Mutations in a minibinder against a Treponema hemerythrin domain

The target is a hemerythrin domain-containing protein from Treponema pectinovorum.

Target sequence: MNTDLYISKHRIVQEYLQTIDKLAKQGVKENAAEIALNINKMTGIIKMHLASEDKLLYPELLASKSENVKKITKQYMDEMGDLYKAYGNFAEEFRTPSKIEENSQKFVESFKAVEAALNTRIAREERELYPLAE

Starting binder, 86 residues: EEEEEEEEAGGLSPEQKQEFIREIKEAVEDEASSPDGIDPELAQEIADFTILFFRATGDPQAARKFAQELKALMVKPEREALRERQ

Predicted structure:
Amino acid sequence: MNTDLYISKHRIVQEYLQTIDKLAKQGVKENAAEIALNINKMTGIIKMHLASEDKLLYPELLASKSENVKKITKQYMDEMGDLYKAYGNFAEEFRTPSKIEENSQKFVESFKAVEAALNTRIAREERELYPLAE
Amino acid sequence: EEEEEEEEAGGLSPEQKQEFIREIKEAVEDEASSPDGIDPELAQEIADFTILFFRATGDPQAARKFAQELKALMVKPEREALRERQ
Repeated sequence: MNTDLYISKHRIVQEYLQTIDKLAKQGVKENAAEIALNINKMTGIIKMHLASEDKLLYPELLASKSENVKKITKQYMDEMGDLYKAYGNFAEEFRTPSKIEENSQKFVESFKAVEAALNTRIAREERELYPLAE
Repeated sequence: EEEEEEEEAGGLSPEQKQEFIREIKEAVEDEASSPDGIDPELAQEIADFTILFFRATGDPQAARKFAQELKALMVKPEREALRERQ
């Protein structure tokens, strides 16, 4: 299948991450409302992206005759489960401006961890996983 | 028994596929214009993933169902905060 749409949505997630990083550096408490809004929009895109992978990409890869492709796919699915839980905890903890304001130092630390994990996963999907779907 | 059979089982013609895709884009634009509708940026994302799903499956009804599932995944911060105060 063509994975170009998935890659384009990765760029959109990365744009949200860059926007949130910029807002936090300019002032977490001053920008808490805008940060929360960007987190919630990014969360929607991440959820839709994973839902599409679950319905289309992963079933195609698991139907491969290659045992190596199936093994890699199952590993990526398991790892996505852990990442999605960690992301979900982050997004829920900082869902509103007041939650971000209450724990602004924890927000910065948690966001850096989530940003690194998402960027690492994006790079691995594009370099290893998505080429197997052609 | 004649010409109707050519379209019945295999799926949609190229023109029918393009019409469905246009229909999805218009429905998303209409919803995004509503005062309480989906944020326009997220509405565009729903449209893009719905069109991908339709191109993979060829099934307009399944694609509309998938679009509703995607819509259900979204969160609106202002409305969420109001619900928590009830």

All structures and effects described here are model predictions, not measurements, and real binding may differ.

1. In the starting binder, F49 lies among target L5, Y6, K9, M48, H49 and S52, while E84 has no lasting contact. Against this design, F49→L/E84→V is computed to be strongly negative for binding. No reliable complex emerges. Leucine probably fills the site less well than an aromatic ring.

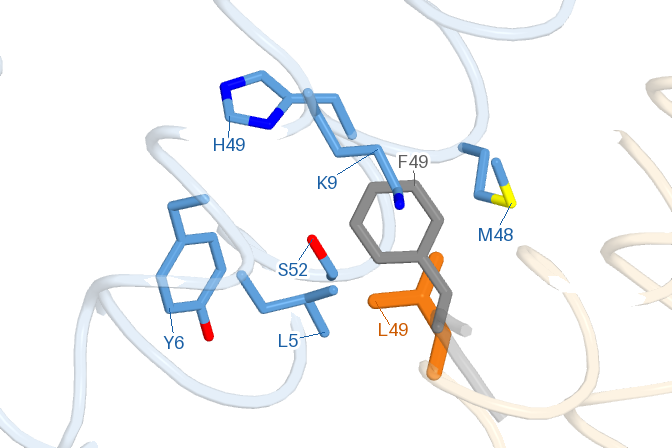
F49→L among target L5, Y6, K9, M48, H49 and S52, with the old side chain gray, the new orange and target residues blue. These views use one predicted model apiece and draw its polar contacts as dashes; the text counts only contacts that most of the models share.

2. F49→L/L73→I pairs the same leucine with a mutation at binder L73, which rests against target K47. The prediction places it far below the starting design, with no settled pose. Two such results sharing F49→L implicate the missing ring, though neither isolates it.

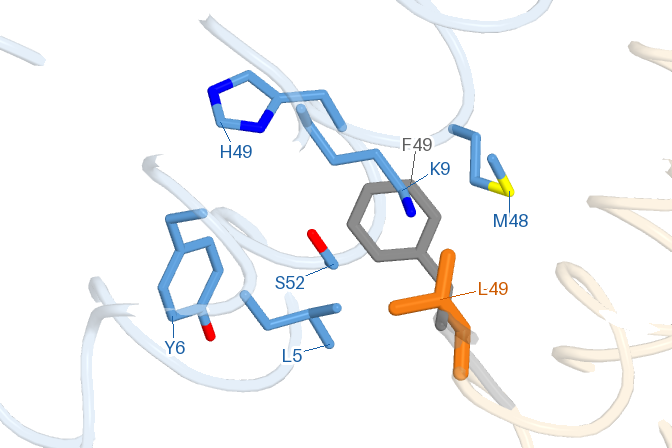
F49→L beside target L5, Y6, K9, M48, H49 and S52.

3. Binder F53 covers target K55 and L56, and L73 meets target K47. F53→W/L73→P is expected to be a much weaker binder, and its placement is uncertain. Proline may disrupt helix 3, and tryptophan may crowd the contact on helix 2.

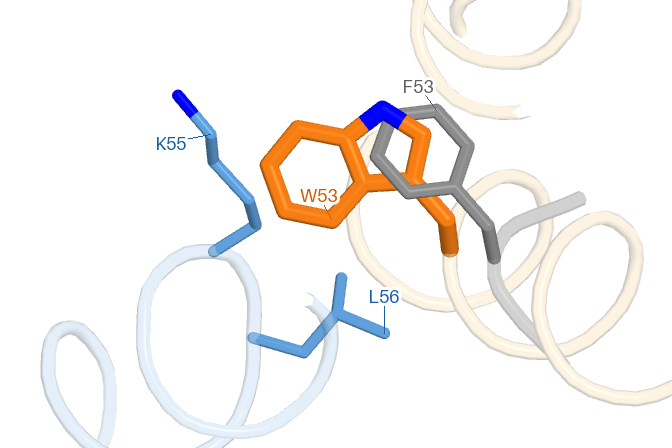
F53→W beside target K55 and L56.

4. On binder helix 3, F66 touches target A51, S52 and K55, L70 touches M48, and P77 grazes L37 and N40. With F66→Y/L70→E/P77→L, predicted binding suffers greatly. The model finds no convincing arrangement, plausibly because a carboxylate is costly to bury against methionine.

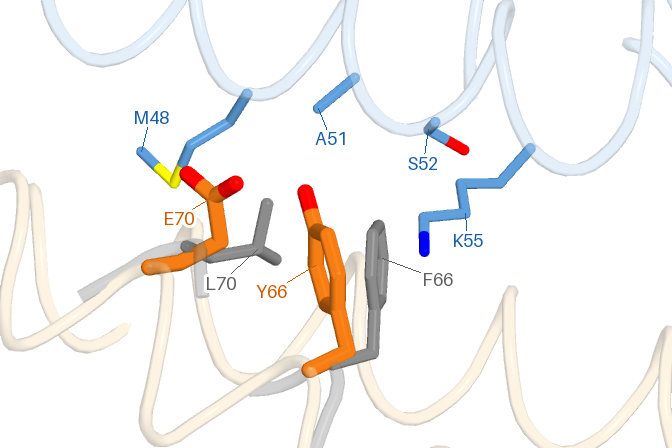
F66→Y/L70→E, laid onto the earlier design's pose, near target M48, A51, S52 and K55.

5. Binder D39 and E41 form salt bridges with target K41, and E41 hydrogen-bonds to Y16. Binder L52 contacts target L5, Y6 and L56. The D39→S/E41→D/L52→V variant is predicted to bind far worse and has no dependable pose. All three side chains shorten and may fall short of their partners.

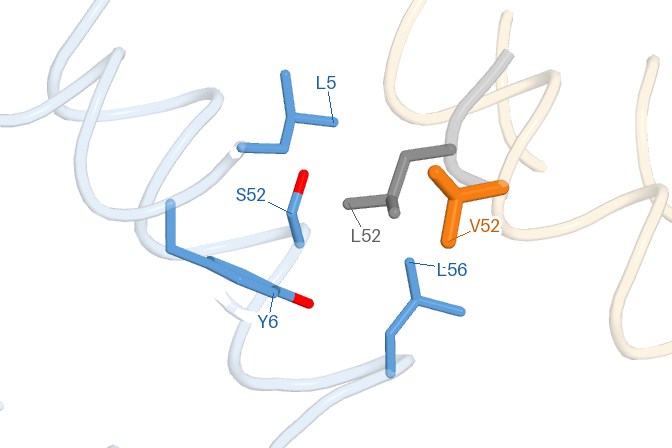
L52→V near target L5, Y6, S52 and L56.

6. Binder L42 rests on target K41 and I45, L70 rests on M48, and E84 has no regular partner. In L42→I/L70→K/E84→D, the modelled hold on the target is much weaker. The complex is poorly defined. Lysine may be unwelcome beside the target's nonpolar M48 and positive K47.

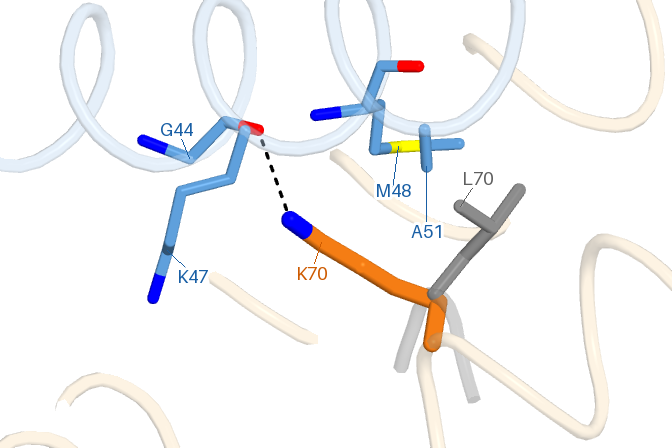
L70→K near target G44, K47, M48 and A51.

7. F49→W/L73→T alters the binder's ring between target Y6 and M48 and its contact with target K47. The computed effect is negative for binding. Tryptophan keeps phenylalanine's partners, but threonine only brushes K47. Binder L42 also loses target K41, and binder A56 loses target L56. The larger ring may displace helix 2, or the smaller threonine may leave a gap.

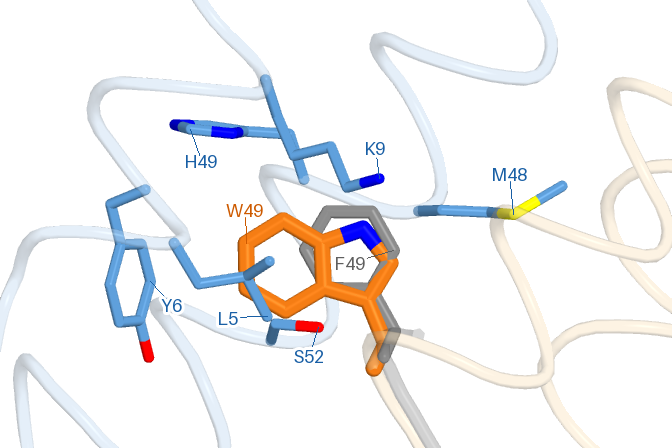
F49→W among target L5, Y6, K9, M48, H49 and S52.

8. Binder L42 touches target K41 and I45, L70 touches M48, and E80 skims R95. Modelling puts L42→I/L70→M/E80→D far below the starting design, with no trustworthy pose. These mutations preserve chemical character, which suggests that shape or reach matters at one or more of the sites.

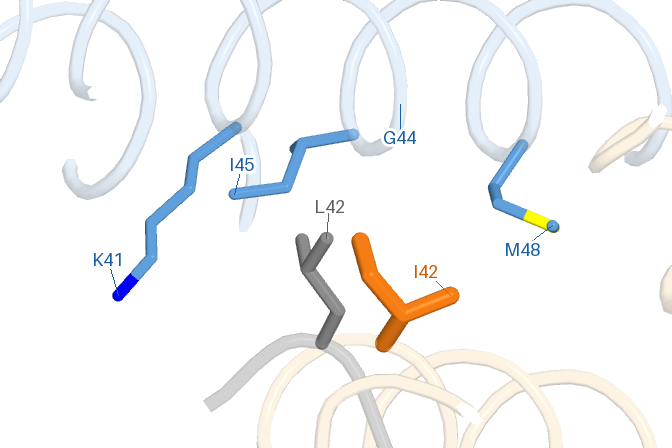
L42→I near target K41, G44, I45 and M48.

9. I24, on binder helix 1, makes no steady target contact, while binder E69 forms a salt bridge with target K55. I24→V/E69→I is predicted to be a weaker binder. Neither new residue engages the target. The lost bridge may contribute, but so may altered packing within the binder.

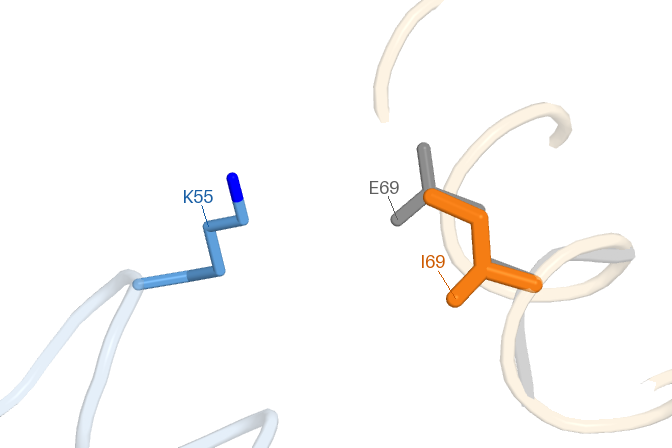
E69→I near target K55.

10. Binder D48 lies against target L5 and pairs with K9, F53 covers K55 and L56, and E69 pairs with K55. With D48→V/F53→V/E69→S, computed binding suffers severely, and no clear complex forms. Removing two charge pairs and a ring together is probably too much, particularly as valine favors helices poorly.

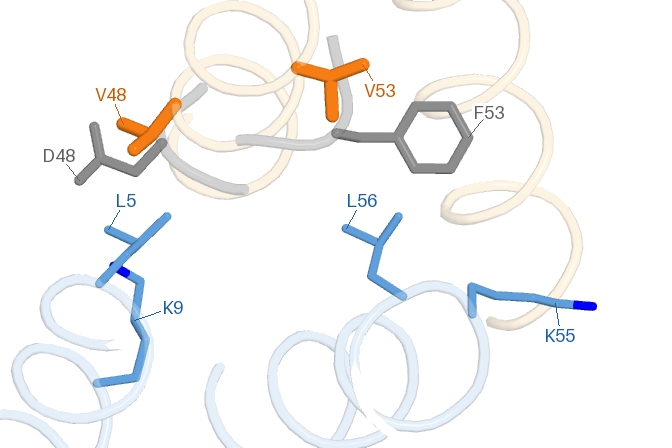
D48→V/F53→V near target L5, K9, K55 and L56.

11. Binder L52 sits against target L5, Y6 and L56, and A81 has no lasting contact. The L52→H/A81→I variant is predicted to bind better and becomes the best design so far. Histidine keeps L5 and Y6, gives up L56 and adds a hydrogen bond to Y6. Binder I81 finds no steady partner, and L42 loses target I45. A ring that both packs and hydrogen-bonds may suit the tyrosine, although the two mutations are not separated.

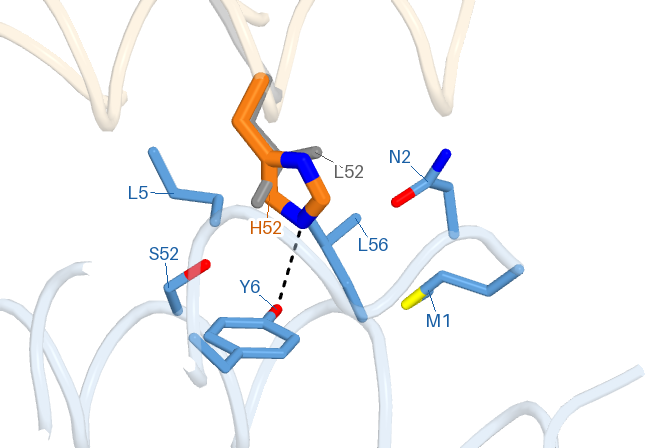
L52→H near target M1, N2, L5, Y6, S52 and L56.

12. Binder E45 contacts target K9, I45 and M48, forming a salt bridge with K9, while P77 now has no regular contact. In E45→T/P77→Q, the predicted hold is stronger than in variant 11, and both mutations are kept. Threonine retains K9 and M48 without the bridge. Glutamine touches target T43 and hydrogen-bonds to the backbone of N40. Binder E41 gains packing on target Y16 but loses its bridge to K41, L42 gains G44 and M48, and L73 loses K47. The compact threonine may let helix 2 settle, while replacing proline may steady helix 3.

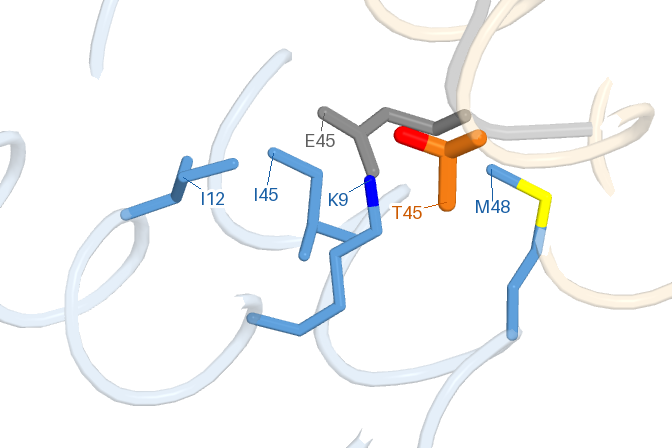
E45→T near target K9, I12, I45 and M48.

13. Binder D48 pairs with target K9 and touches L5, L70 meets M48, and E80 now pairs with R95. Against the best design so far, D48→P/L70→M/E80→K is computed to be strongly negative for binding. The pose is unresolved. Proline could distort helix 2, and lysine could repel the target's arginine.

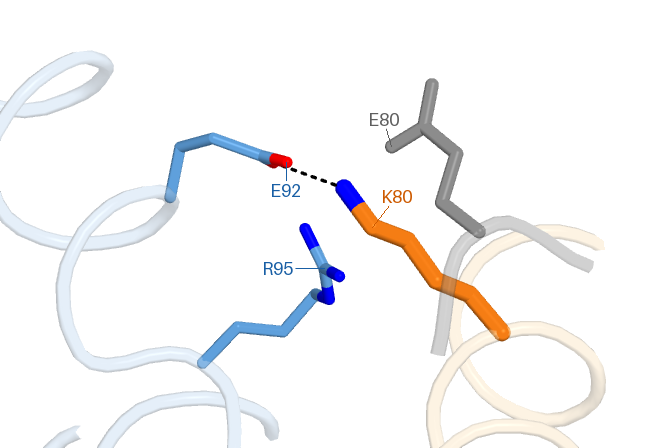
E80→K near target E92 and R95.

14. Binder E41 contacts target Y16 and I45, hydrogen-bonding to Y16, and F66 contacts A51, S52 and K55. Binder E84 now bridges to target R95 and K99. The prediction places E41→R/F66→R/E84→G far below the best design so far, without a credible complex. Two added arginines probably suit this lysine-rich surface poorly, and glycine may loosen helix 3.

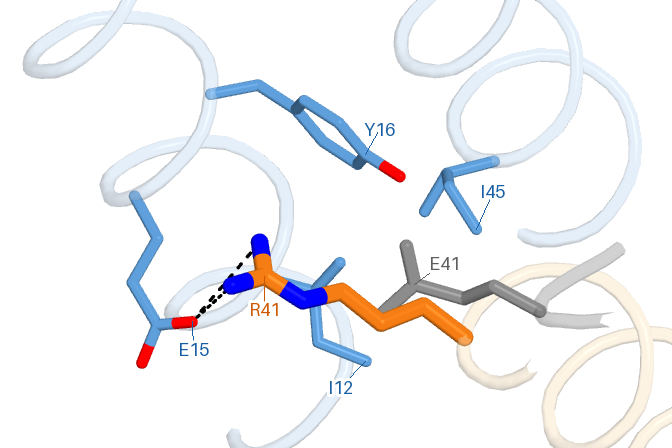
E41→R near target I12, E15, Y16 and I45.

15. Binder E4 and A67 make no steady target contact, while E84 pairs with target R95 and K99. E4→D/A67→L/E84→V is expected to be a stronger binder and becomes the best design so far. Valine trades the salt bridges for target L37, and D4 and L67 remain unengaged. Binder L42 regains target K41, T45 hydrogen-bonds to K9, and H52 reaches L56. Binder H52 loses its packing on target Y6, Q77 its bond to N40, and I81 a contact with R95. Nonpolar packing on L37 may help, as may L67 acting within the binder. The presence of E84→V here further implicates F49→L in variant 1.

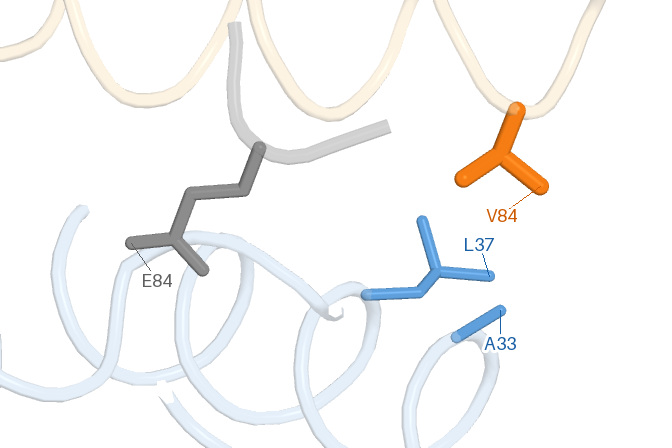
E84→V near target A33 and L37, with the old binder laid onto the new pose.

16. Binder E41 touches target I12, Y16 and I45 and hydrogen-bonds to Y16, and E69 pairs with target K55. With E41→M/E69→K, predicted binding is essentially unaffected, and the mutations are not kept. Methionine retains only I12, and lysine sits near the like-charged K55. Binder T45 gains target I45 but loses its bond to K9, and H52 again packs on Y6. The contacts do not readily explain this tolerance, which suggests that the K55 bridge is dispensable here and may not account for variant 9.

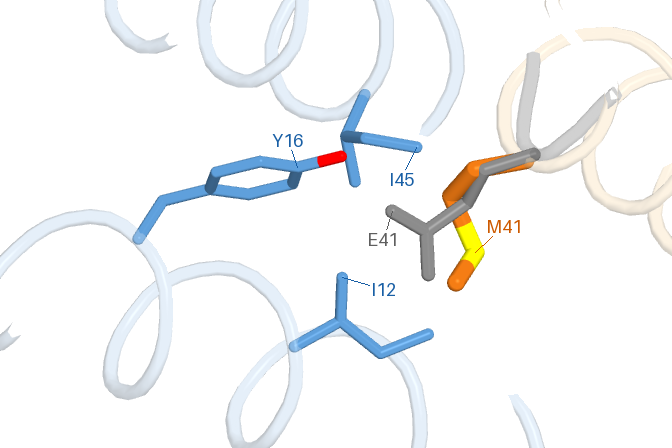
E41→M near target I12, Y16 and I45.

17. Binder D48 engages target L5 and K9, F53 covers K55 and L56, and L70 rests on M48. The D48→I/F53→Y/L70→F variant is predicted to bind far worse than the best design so far, with no secure pose. The lost charge pair, the added hydroxyl or crowding at M48 could each be responsible.

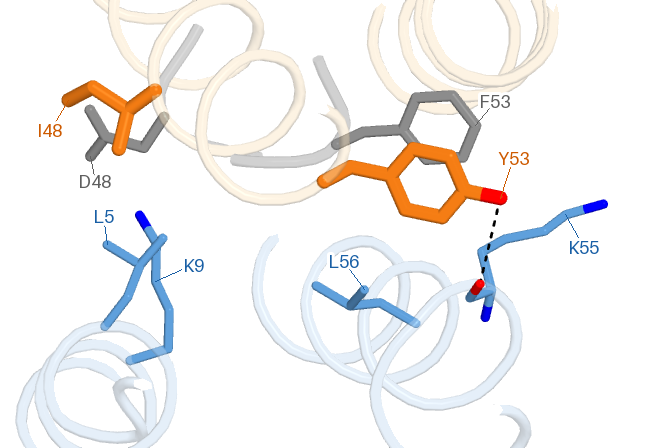
D48→I/F53→Y near target L5, K9, K55 and L56.

The best design overall is variant 15, carrying E4→D/E45→T/L52→H/A67→L/P77→Q/A81→I/E84→V. It is predicted to bind far better than the start, through a confidently modelled interface.

Final sequence: EEEDEEEEAGGLSPEQKQEFIREIKEAVEDEASSPDGIDPELAQTIADFTIHFFRATGDPQAARKFLQELKALMVKQEREILRVRQ

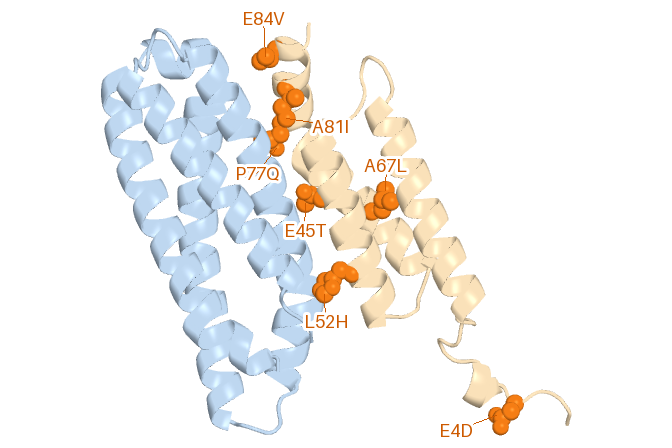
The final complex, with the target pale blue, the binder pale orange and side chains that differ from the start as orange spheres.

The predictions favor a nonpolar core on binder helices 2 and 3. It has F49 between target Y6 and M48, F53 and F66 around target K55, and L42, I46, L70 and M74 around target M48. Binder L73 adjoins target K47. At the edges, binder D39 and D48 offer acids to target K41 and K9, while the glutamates at binder 41 and 69 appear replaceable, at least together.

The favored additions are a compact threonine at binder 45, a hydrogen-bonding histidine at 52, a polar glutamine at 77, and nonpolar residues at 81 and 84 against target L37. Each arrives with other mutations, so individual credit remains uncertain. With the same caveat, the predictions discourage resizing the core phenylalanines, replacing binder L42, D48, L70 or L73, introducing helical prolines, and putting charge into the core.